Interviewer: The target is a DUF2262 domain-containing protein from Lachnospiraceae: MKREELLYICGGKEWHSNDDNICFTGNVYGKEINFDFSGYREEELLSYLGDLLERIINDIERLDKEARGIIKEQHKNEDVDILELSDIIFDKSGCYNMFALGYRVGETQAGELYLLIKFDENLLADSDIVYEVY

The starting binder is: RRRRRRRAAPRIVLRTDDFAPISARHPGFRIDAEVVAGLREAGGDLAAIRAVFSRAVNDGYRPSVSLADIRLFLELLMRFYEDHREELLR

Co-folded model of the target and the binder:
């Protein structure tokens, strides 16, 4: 798969890369989504993740609903519909299984809080929520 | 927005439990030697400090904890860092 084809699938325009990371913003599902690929080189991303990314984009509405369901089950008093799906994240270390959907919660004194829902290569969600502040 | 890999931090010095109010409700939300060691290793780098806080939240989380309590824990972690900054950066 070529860079142009991957960007087209993700609705993206500007590819950014350095030694340890590739990222771009894409328009998917009516939203601006930040795509982040930590630890991947461009040739690895284009060779190994292209088909998976296409499957994710094609199924994104279901994945989003499932992720919000997991958040709602564990945070029953929260209005999960106001959480913003903002990120799709890959880390080659496997710390997010195959990939994660990231939801922006809001600012704290320590930084901005995100909730991450991990998925495997079969698009099956892990119920363990990851909490991160940036 | 980049993720940072965590580093091993074998030197542990347990100094204080400034989190007694929240730890009574949520025992996993506390400062332990690993948090202190991570903050010393971060050396004042904000991204590294935030990675330590993120790990502390994930290590202490359980299903009964609200997002409001997670926000409170992060606030107390930041206050702990600020109150002990000189010692941590020594």
């Amino acid at each position: 798969m070529k860079r142009e084809e991957l960007l087209y699938i993700c609705g993206g325009k500007e590819w950014h890369s350095n030694d340890d990371n590739i990222c771009f913003t894409g328009n998917v599902y009516g939203k601006e989504i930040n795509f982040d690929f930590s630890g991947y080189r461009e040739e690895e991303l284009l060779s190994y993740l292209g088909d998976l990314l296409e499957r994710i984009i094609n199924d994104i509405e279901r994945l989003d609903k499932e992720a919000r369901g997991i958040i709602k089950e564990q945070h029953k008093n929260e209005d999960v519909d106001i959480l913003e799906l903002s990120d799709i994240i890959f880390d080659k270390s496997g710390c997010y299984n195959m990939f994660a959907l990231g939801y922006r919660v809001g600012e704290t004194q320590a930084g901005e809080l995100y909730l991450l829902i991990k998925f495997d290569e079969n698009l099956l969600a892990d119920s363990d929520i990851v909490y991160e502040v940036y | 927005r980049r993720r940072r890999r965590r580093r091993a931090a074998p030197r542990i010095v347990l100094r204080t439990d400034d989190f007694a109010p929240i730890s009574a409700r949520h025992p996993g939300f506390r400062i332990d030697a690993e948090v202190v060691a991570g903050l010393r290793e971060a050396g004042g780098d904000l991204a590294a400090i935030r990675a330590v806080f993120s790990r502390a939240v994930n290590d202490g989380y359980r299903p009964s904890v609200s997002l409001a309590d997670i926000r409170l824990f992060l606030e107390l972690l930041m206050r702990f860092y600020e109150d002990h900054r000189e010692e941590l950066l020594r």

Designer: All structures and binding effects here are computed, not measured.

Interviewer: What do the binder swaps Arg3Gln, Arg5Pro and Leu67Ala do?

Designer: Predicted affinity is far lower, and no reliable complex emerges. Leu67, in helix 4, rests against the target's His75, Glu78 and Leu115, while both loop arginines lack lasting contacts. The likeliest cause is that alanine is too short to fill the leucine's place.

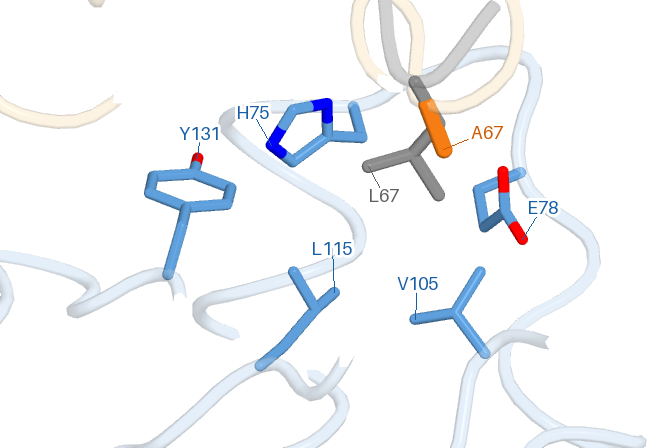
Leu67Ala near target His75, Glu78 and Leu115, with the old side chain gray, the new one orange and target residues blue. The close-ups each come from a single predicted structure, whose polar contacts are dashed; the text goes by what most predictions agree on, which may be fewer bonds.

Interviewer: What about Arg1Lys, Arg50Leu and Arg79Phe?

Designer: That is a large predicted loss, with the binder's placement uncertain. Arg50, in helix 3, hydrogen-bonds to the backbone of target Ala110 and lies against Val133 and Tyr134. Leucine cannot make that side-chain bond, which may matter most, since Arg1 has no stable contact and Arg79 only grazes target Gln109.

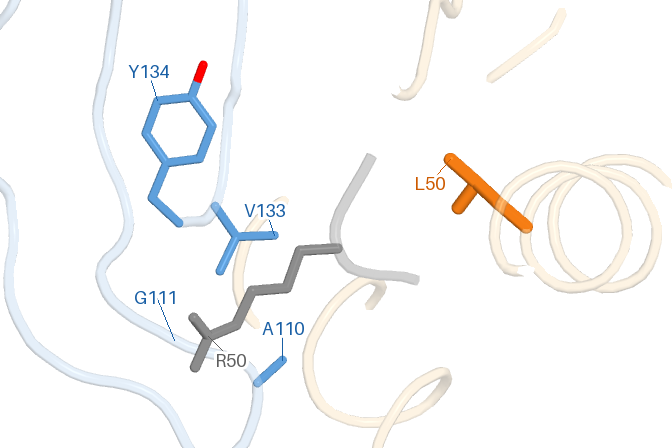
Arg50Leu overlaid on the parent's pose, near target Ala110, Val133 and Tyr134.

Interviewer: And Arg5Lys alone?

Designer: Predicted affinity is essentially unchanged, so the parent stays. Both residues are positively charged, and neither keeps hold of the target from this loop.

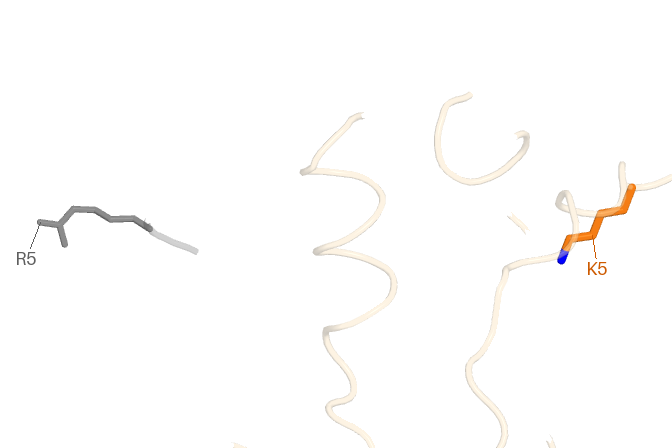
Arg5Lys, with the parent overlaid on the new pose and no target residue near enough to draw.

Interviewer: The next step pairs Arg3Val with Ser54Phe. How does it fare?

Designer: It is predicted to bind far more weakly, without a convincing fit. Ser54, in helix 3, touches target Glu132 and hydrogen-bonds to the backbone of Val133. Phenylalanine has no hydroxyl, and its ring probably crowds that strand.

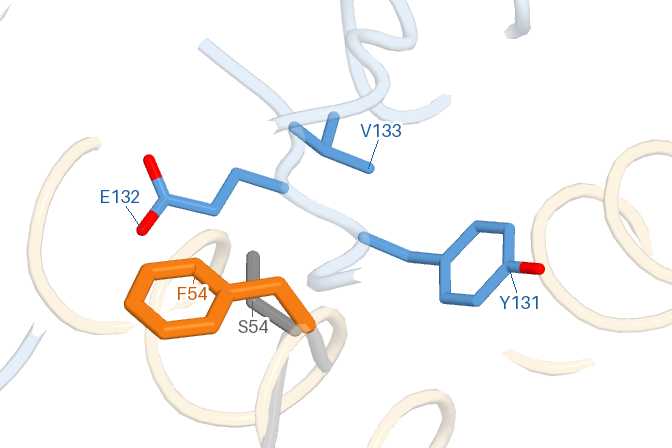
Ser54Phe beside target Tyr131, Glu132 and Val133.

Interviewer: What happens with Arg2Leu, Val57Glu and Asn58Phe?

Designer: The variant is far inferior by the score, and its contacts cannot be trusted. In the parent's helix 3, Val57 and Asn58 both lean on target Tyr131, and Asn58 bonds to its backbone. Putting a charge beside the ring and removing the amide could each hurt.

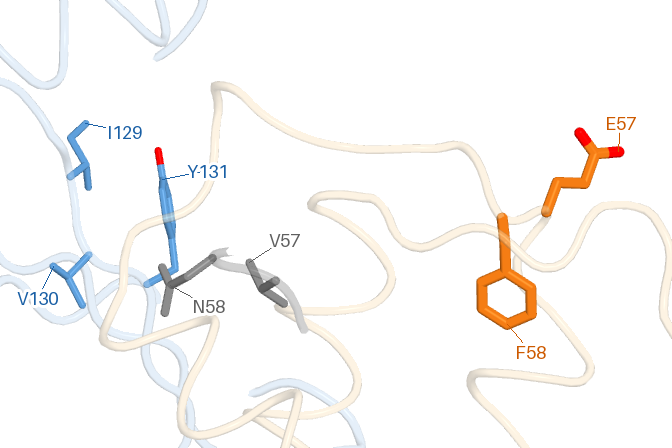
Val57Glu and Asn58Phe overlaid on the parent's pose, near target Ile129, Val130 and Tyr131.

Interviewer: And Arg5Ser with Ser54Leu?

Designer: Predicted affinity is lower. Leu54 touches target Tyr131, Glu132 and Val133 but lacks serine's hydrogen bond. Helix 4 gains contacts, yet the binder's Val57 and Asn58 let go of Tyr131, suggesting that the extra bulk pries helix 3 off the strand.

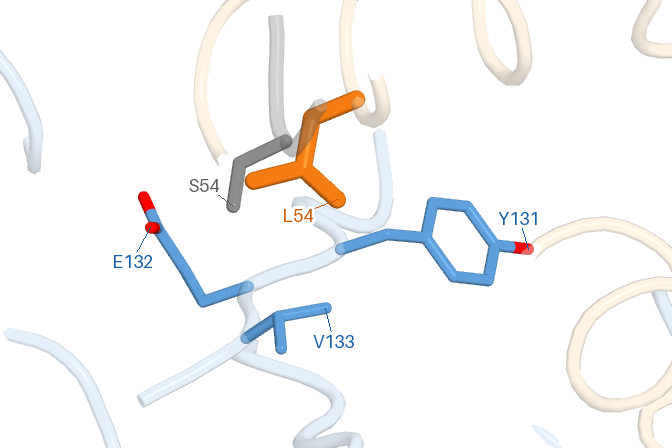
Ser54Leu with target Tyr131, Glu132 and Val133.

Interviewer: How do Arg3Met, Arg50Pro and Leu67Glu compare?

Designer: They bring a large predicted loss and no dependable arrangement. Proline removes the arginine's bond to target Ala110 and may distort helix 3. Glutamate puts a negative charge where leucine meets target Leu115 and the acidic Glu78. Either could be responsible.

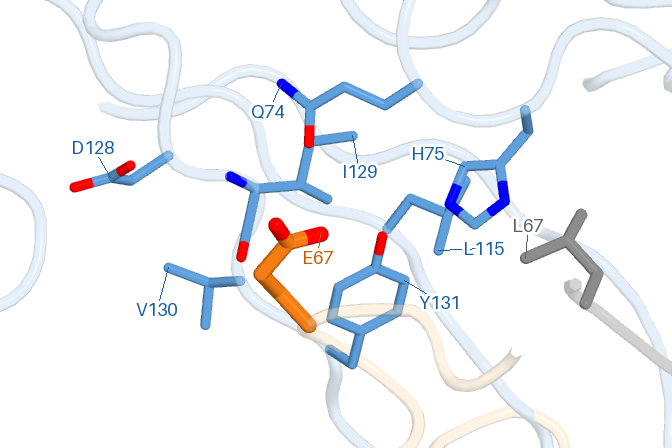
Leu67Glu overlaid on the parent's pose, near target His75, Leu115 and Tyr131.

Interviewer: What of Arg5Phe, Ser54Ala and Arg71Tyr?

Designer: This design is inferior by the score. Ala54 still touches target Glu132 and Val133, and Tyr71, in helix 4, meets target Val105, Thr108 and Leu113. However, the hydrogen bonds to the backbones of Val133 and Glu107 are gone, and the new packing apparently does not compensate.

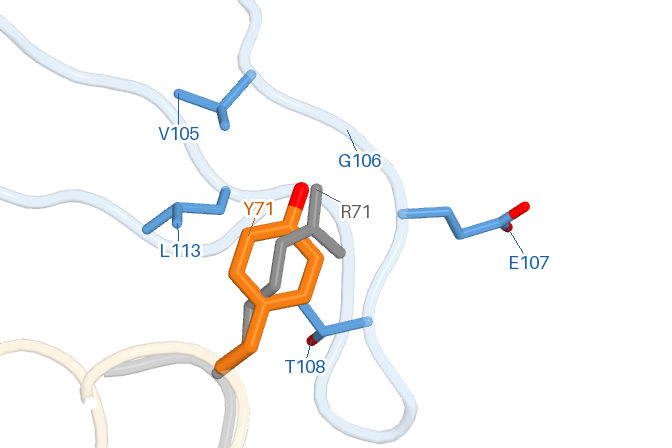
Arg71Tyr among target Val105, Glu107, Thr108 and Leu113.

Interviewer: And Arg5His, Leu67Gln and Arg71Glu?

Designer: Binding is predicted to be much weaker, with the docking unresolved. Glutamine makes position 67 polar, while Glu71 replaces a hydrogen-bond donor with a negative charge near target Glu107. Poorer packing and repulsion are both plausible.

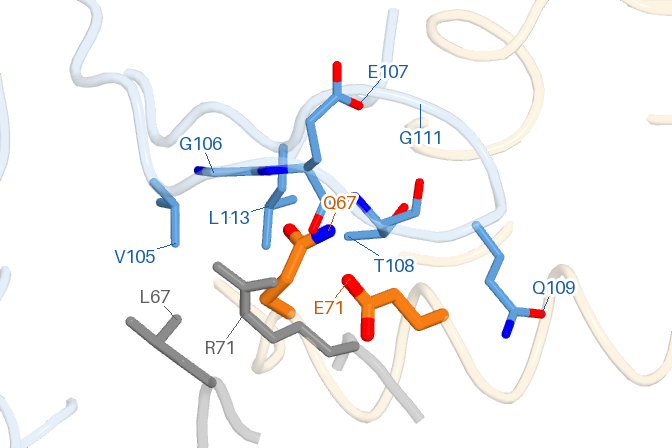
Leu67Gln and Arg71Glu overlaid on the parent's pose, near target Val105, Glu107 and Leu113.

Interviewer: What comes of Arg71Lys with Met78Gln?

Designer: A predicted gain, and this becomes the parent. Lys71 gives up the bond to target Glu107 and settles against Thr108, while Gln78 keeps methionine's contacts with Gln109 and Ala110. The binder's Glu75 now touches Thr108 and bonds to the backbone of Gln109. Helix 4 may sit more snugly, though neither swap can be credited alone.

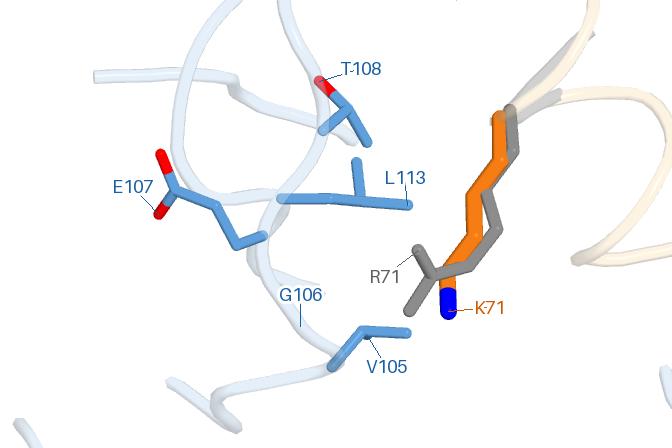
Arg71Lys near target Glu107, Thr108 and Leu113.

Interviewer: On that parent, what do Val57Thr and Asn58Ser do?

Designer: Predicted affinity is much lower, and no clear binding mode remains. Threonine adds a hydroxyl where valine offers target Tyr131 a nonpolar surface, and serine may be too short to reach the backbone that asparagine bonds to.

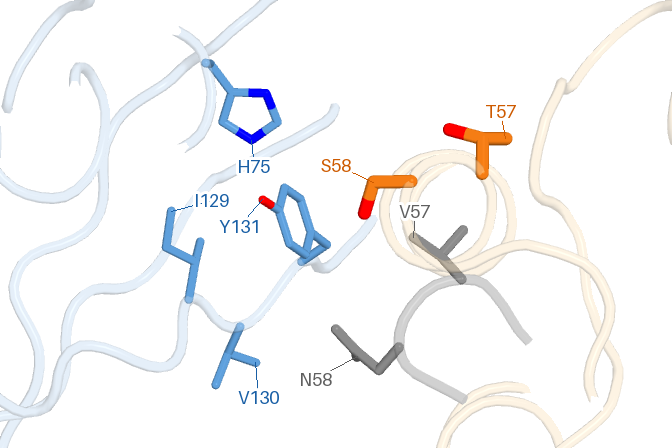
Val57Thr and Asn58Ser overlaid on the parent's pose, near target Val130 and Tyr131.

Interviewer: How about Ile70Tyr, Leu74Pro and Glu75Asn?

Designer: The result is far inferior by the score and cannot be placed reliably. In the parent, Ile70 and Leu74 together cover target Leu113, Tyr131 and Val133, and Glu75 bonds to Gln109. Proline lacks the backbone hydrogen that helix 4 needs here, making it a natural suspect, but all three swaps alter the interface.

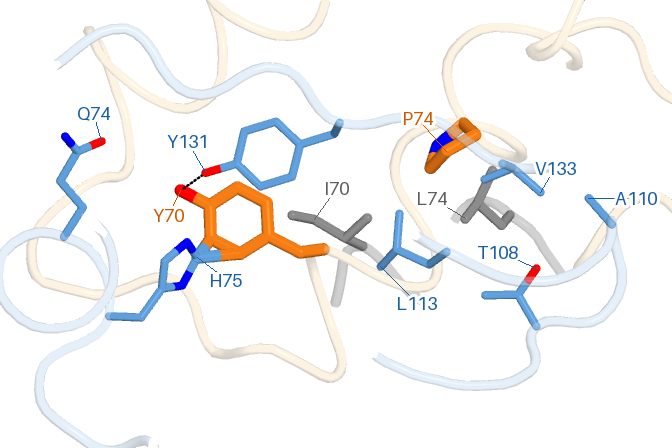
Ile70Tyr and Leu74Pro near target Leu113, Tyr131 and Val133.

Interviewer: And Leu74Tyr by itself?

Designer: It is predicted to bind more tightly and is carried forward. Tyrosine keeps leucine's contacts with target Leu113 and Val133, adds Ala110, and hydrogen-bonds to the backbone of Tyr131. A ring with a polar tip seems to suit this nonpolar patch edged by backbone. Elsewhere, the binder's Pro63 and Ser64 engage target Gln74, while its Ser54 and Leu67 lose some packing.

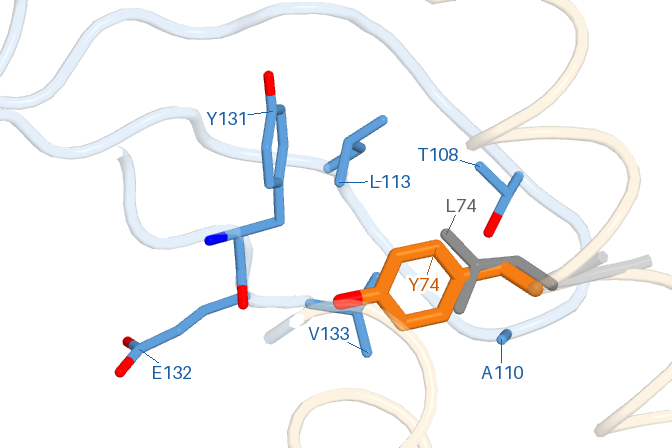
Leu74Tyr among target Ala110, Leu113, Tyr131 and Val133.

Interviewer: What does Asn58Ser do by itself?

Designer: It causes a large predicted loss, leaving no credible complex. Asn58 lies against target Val130 and Tyr131 and bonds to the latter's backbone. Serine is also polar, so the amide's reach and geometry probably matter. This swap could also account for the earlier result with Val57Thr.

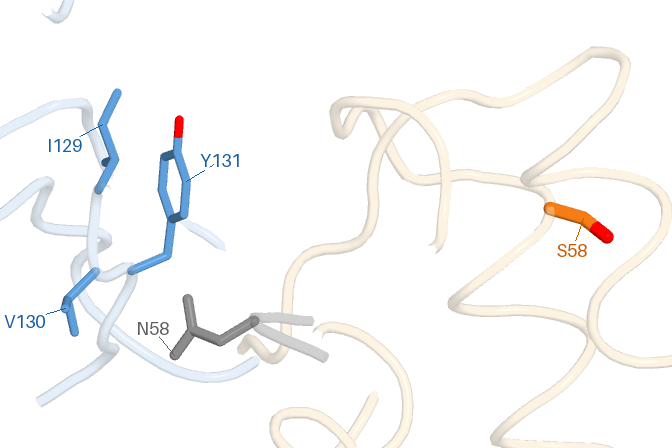
Asn58Ser overlaid on the parent's pose, near target Ile129, Val130 and Tyr131.

Interviewer: And Val65Asp?

Designer: Predicted affinity is far lower. Val65, in the loop before helix 4, bonds through its backbone to target His75, whereas aspartate only brushes Gln74, His75 and Glu78. The binder's Tyr61 and Pro63 also lose Gln74. Since the old bond uses the backbone, the new charge may act by displacing the loop.

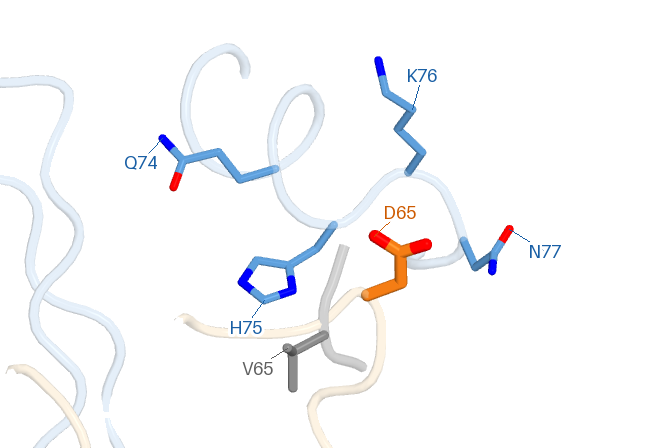
Val65Asp beside target Gln74, His75, Lys76 and Asn77.

Interviewer: The next step combines Tyr61Ala and Lys71Trp. What follows?

Designer: The pair is predicted to bind much more weakly. Ala61 still touches target Tyr131 but cannot bond to Gln74, and Trp71 adds target Val105 to lysine's contacts. The binder shifts, pulling its Arg50 and Phe53 off target Ala110. A lost anchor, added bulk or both could explain the movement.

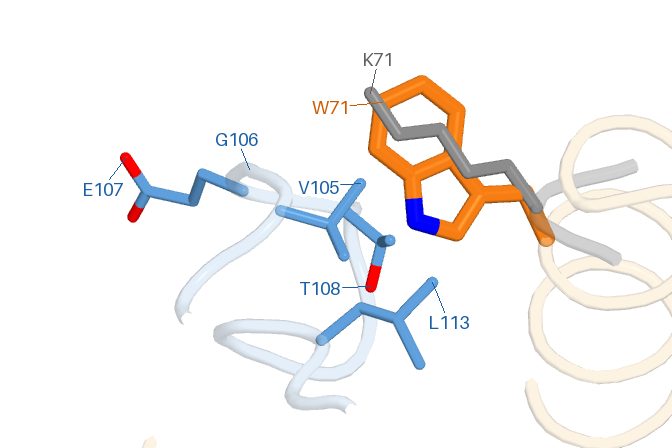
Lys71Trp near target Val105, Gly106, Thr108 and Leu113.

Interviewer: What about Ile12Glu, Ser64Gly and Glu75Asp?

Designer: That design is superior by the score, and all three swaps are kept. In the parent, Glu75 only touches target Gln109; the shorter Asp75 also bonds to its backbone. Gly64 loses serine's backbone bond with target Gln74, and position 12 has no lasting contact either way. The binder's Ser54 and Leu67 regain target Glu132 and Leu115, respectively. Asp75 may help, but its contribution is not isolated.

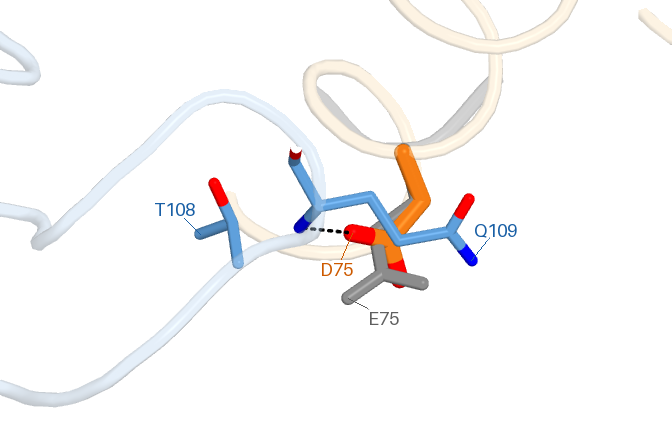
Glu75Asp beside target Thr108 and Gln109.

Interviewer: Which design is best overall?

Designer: The one carrying Ile12Glu, Ser64Gly, Arg71Lys, Leu74Tyr, Glu75Asp and Met78Gln. Its predicted affinity is far higher than the starting binder's, and its interface is modelled with confidence. Its sequence is: RRRRRRRAAPREVLRTDDFAPISARHPGFRIDAEVVAGLREAGGDLAAIRAVFSRAVNDGYRPGVSLADIKLFYDLLQRFYEDHREELLR

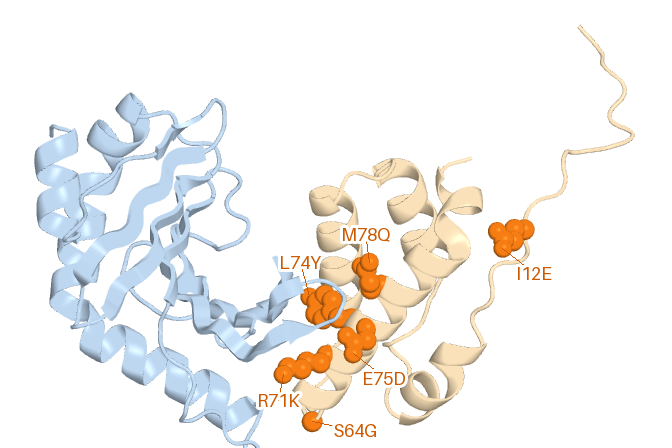
The whole final complex, with the target pale blue, the binder pale orange and side chains that differ from the start as orange spheres.

Interviewer: So what does this target want from a binder?

Designer: The predictions favor hydrogen bonds to its backbone, surrounded by close packing. On the binder's helix 3, that means a long donor, Arg50, for target Ala110; a small hydroxyl, Ser54, for Val133; and an amide, Asn58, for Tyr131. Asn58 has the most direct evidence. Nearby, the binder's Val57 and Tyr61 cover target Tyr131.

On helix 4, they favor nonpolar Leu67 and Ile70 against target Leu115 and Leu113, and Tyr74, which both packs and bonds. The binder's polar Lys71, Asp75 and Gln78 suit the target stretch from Gly106 to Ala110, though their support comes from combined swaps.

The predictions argue against serine at binder position 58 and aspartate at 65. Less directly, they disfavor bulk at 54, small or polar residues at 67, aromatic or acidic residues at 71, and proline in either contacting helix.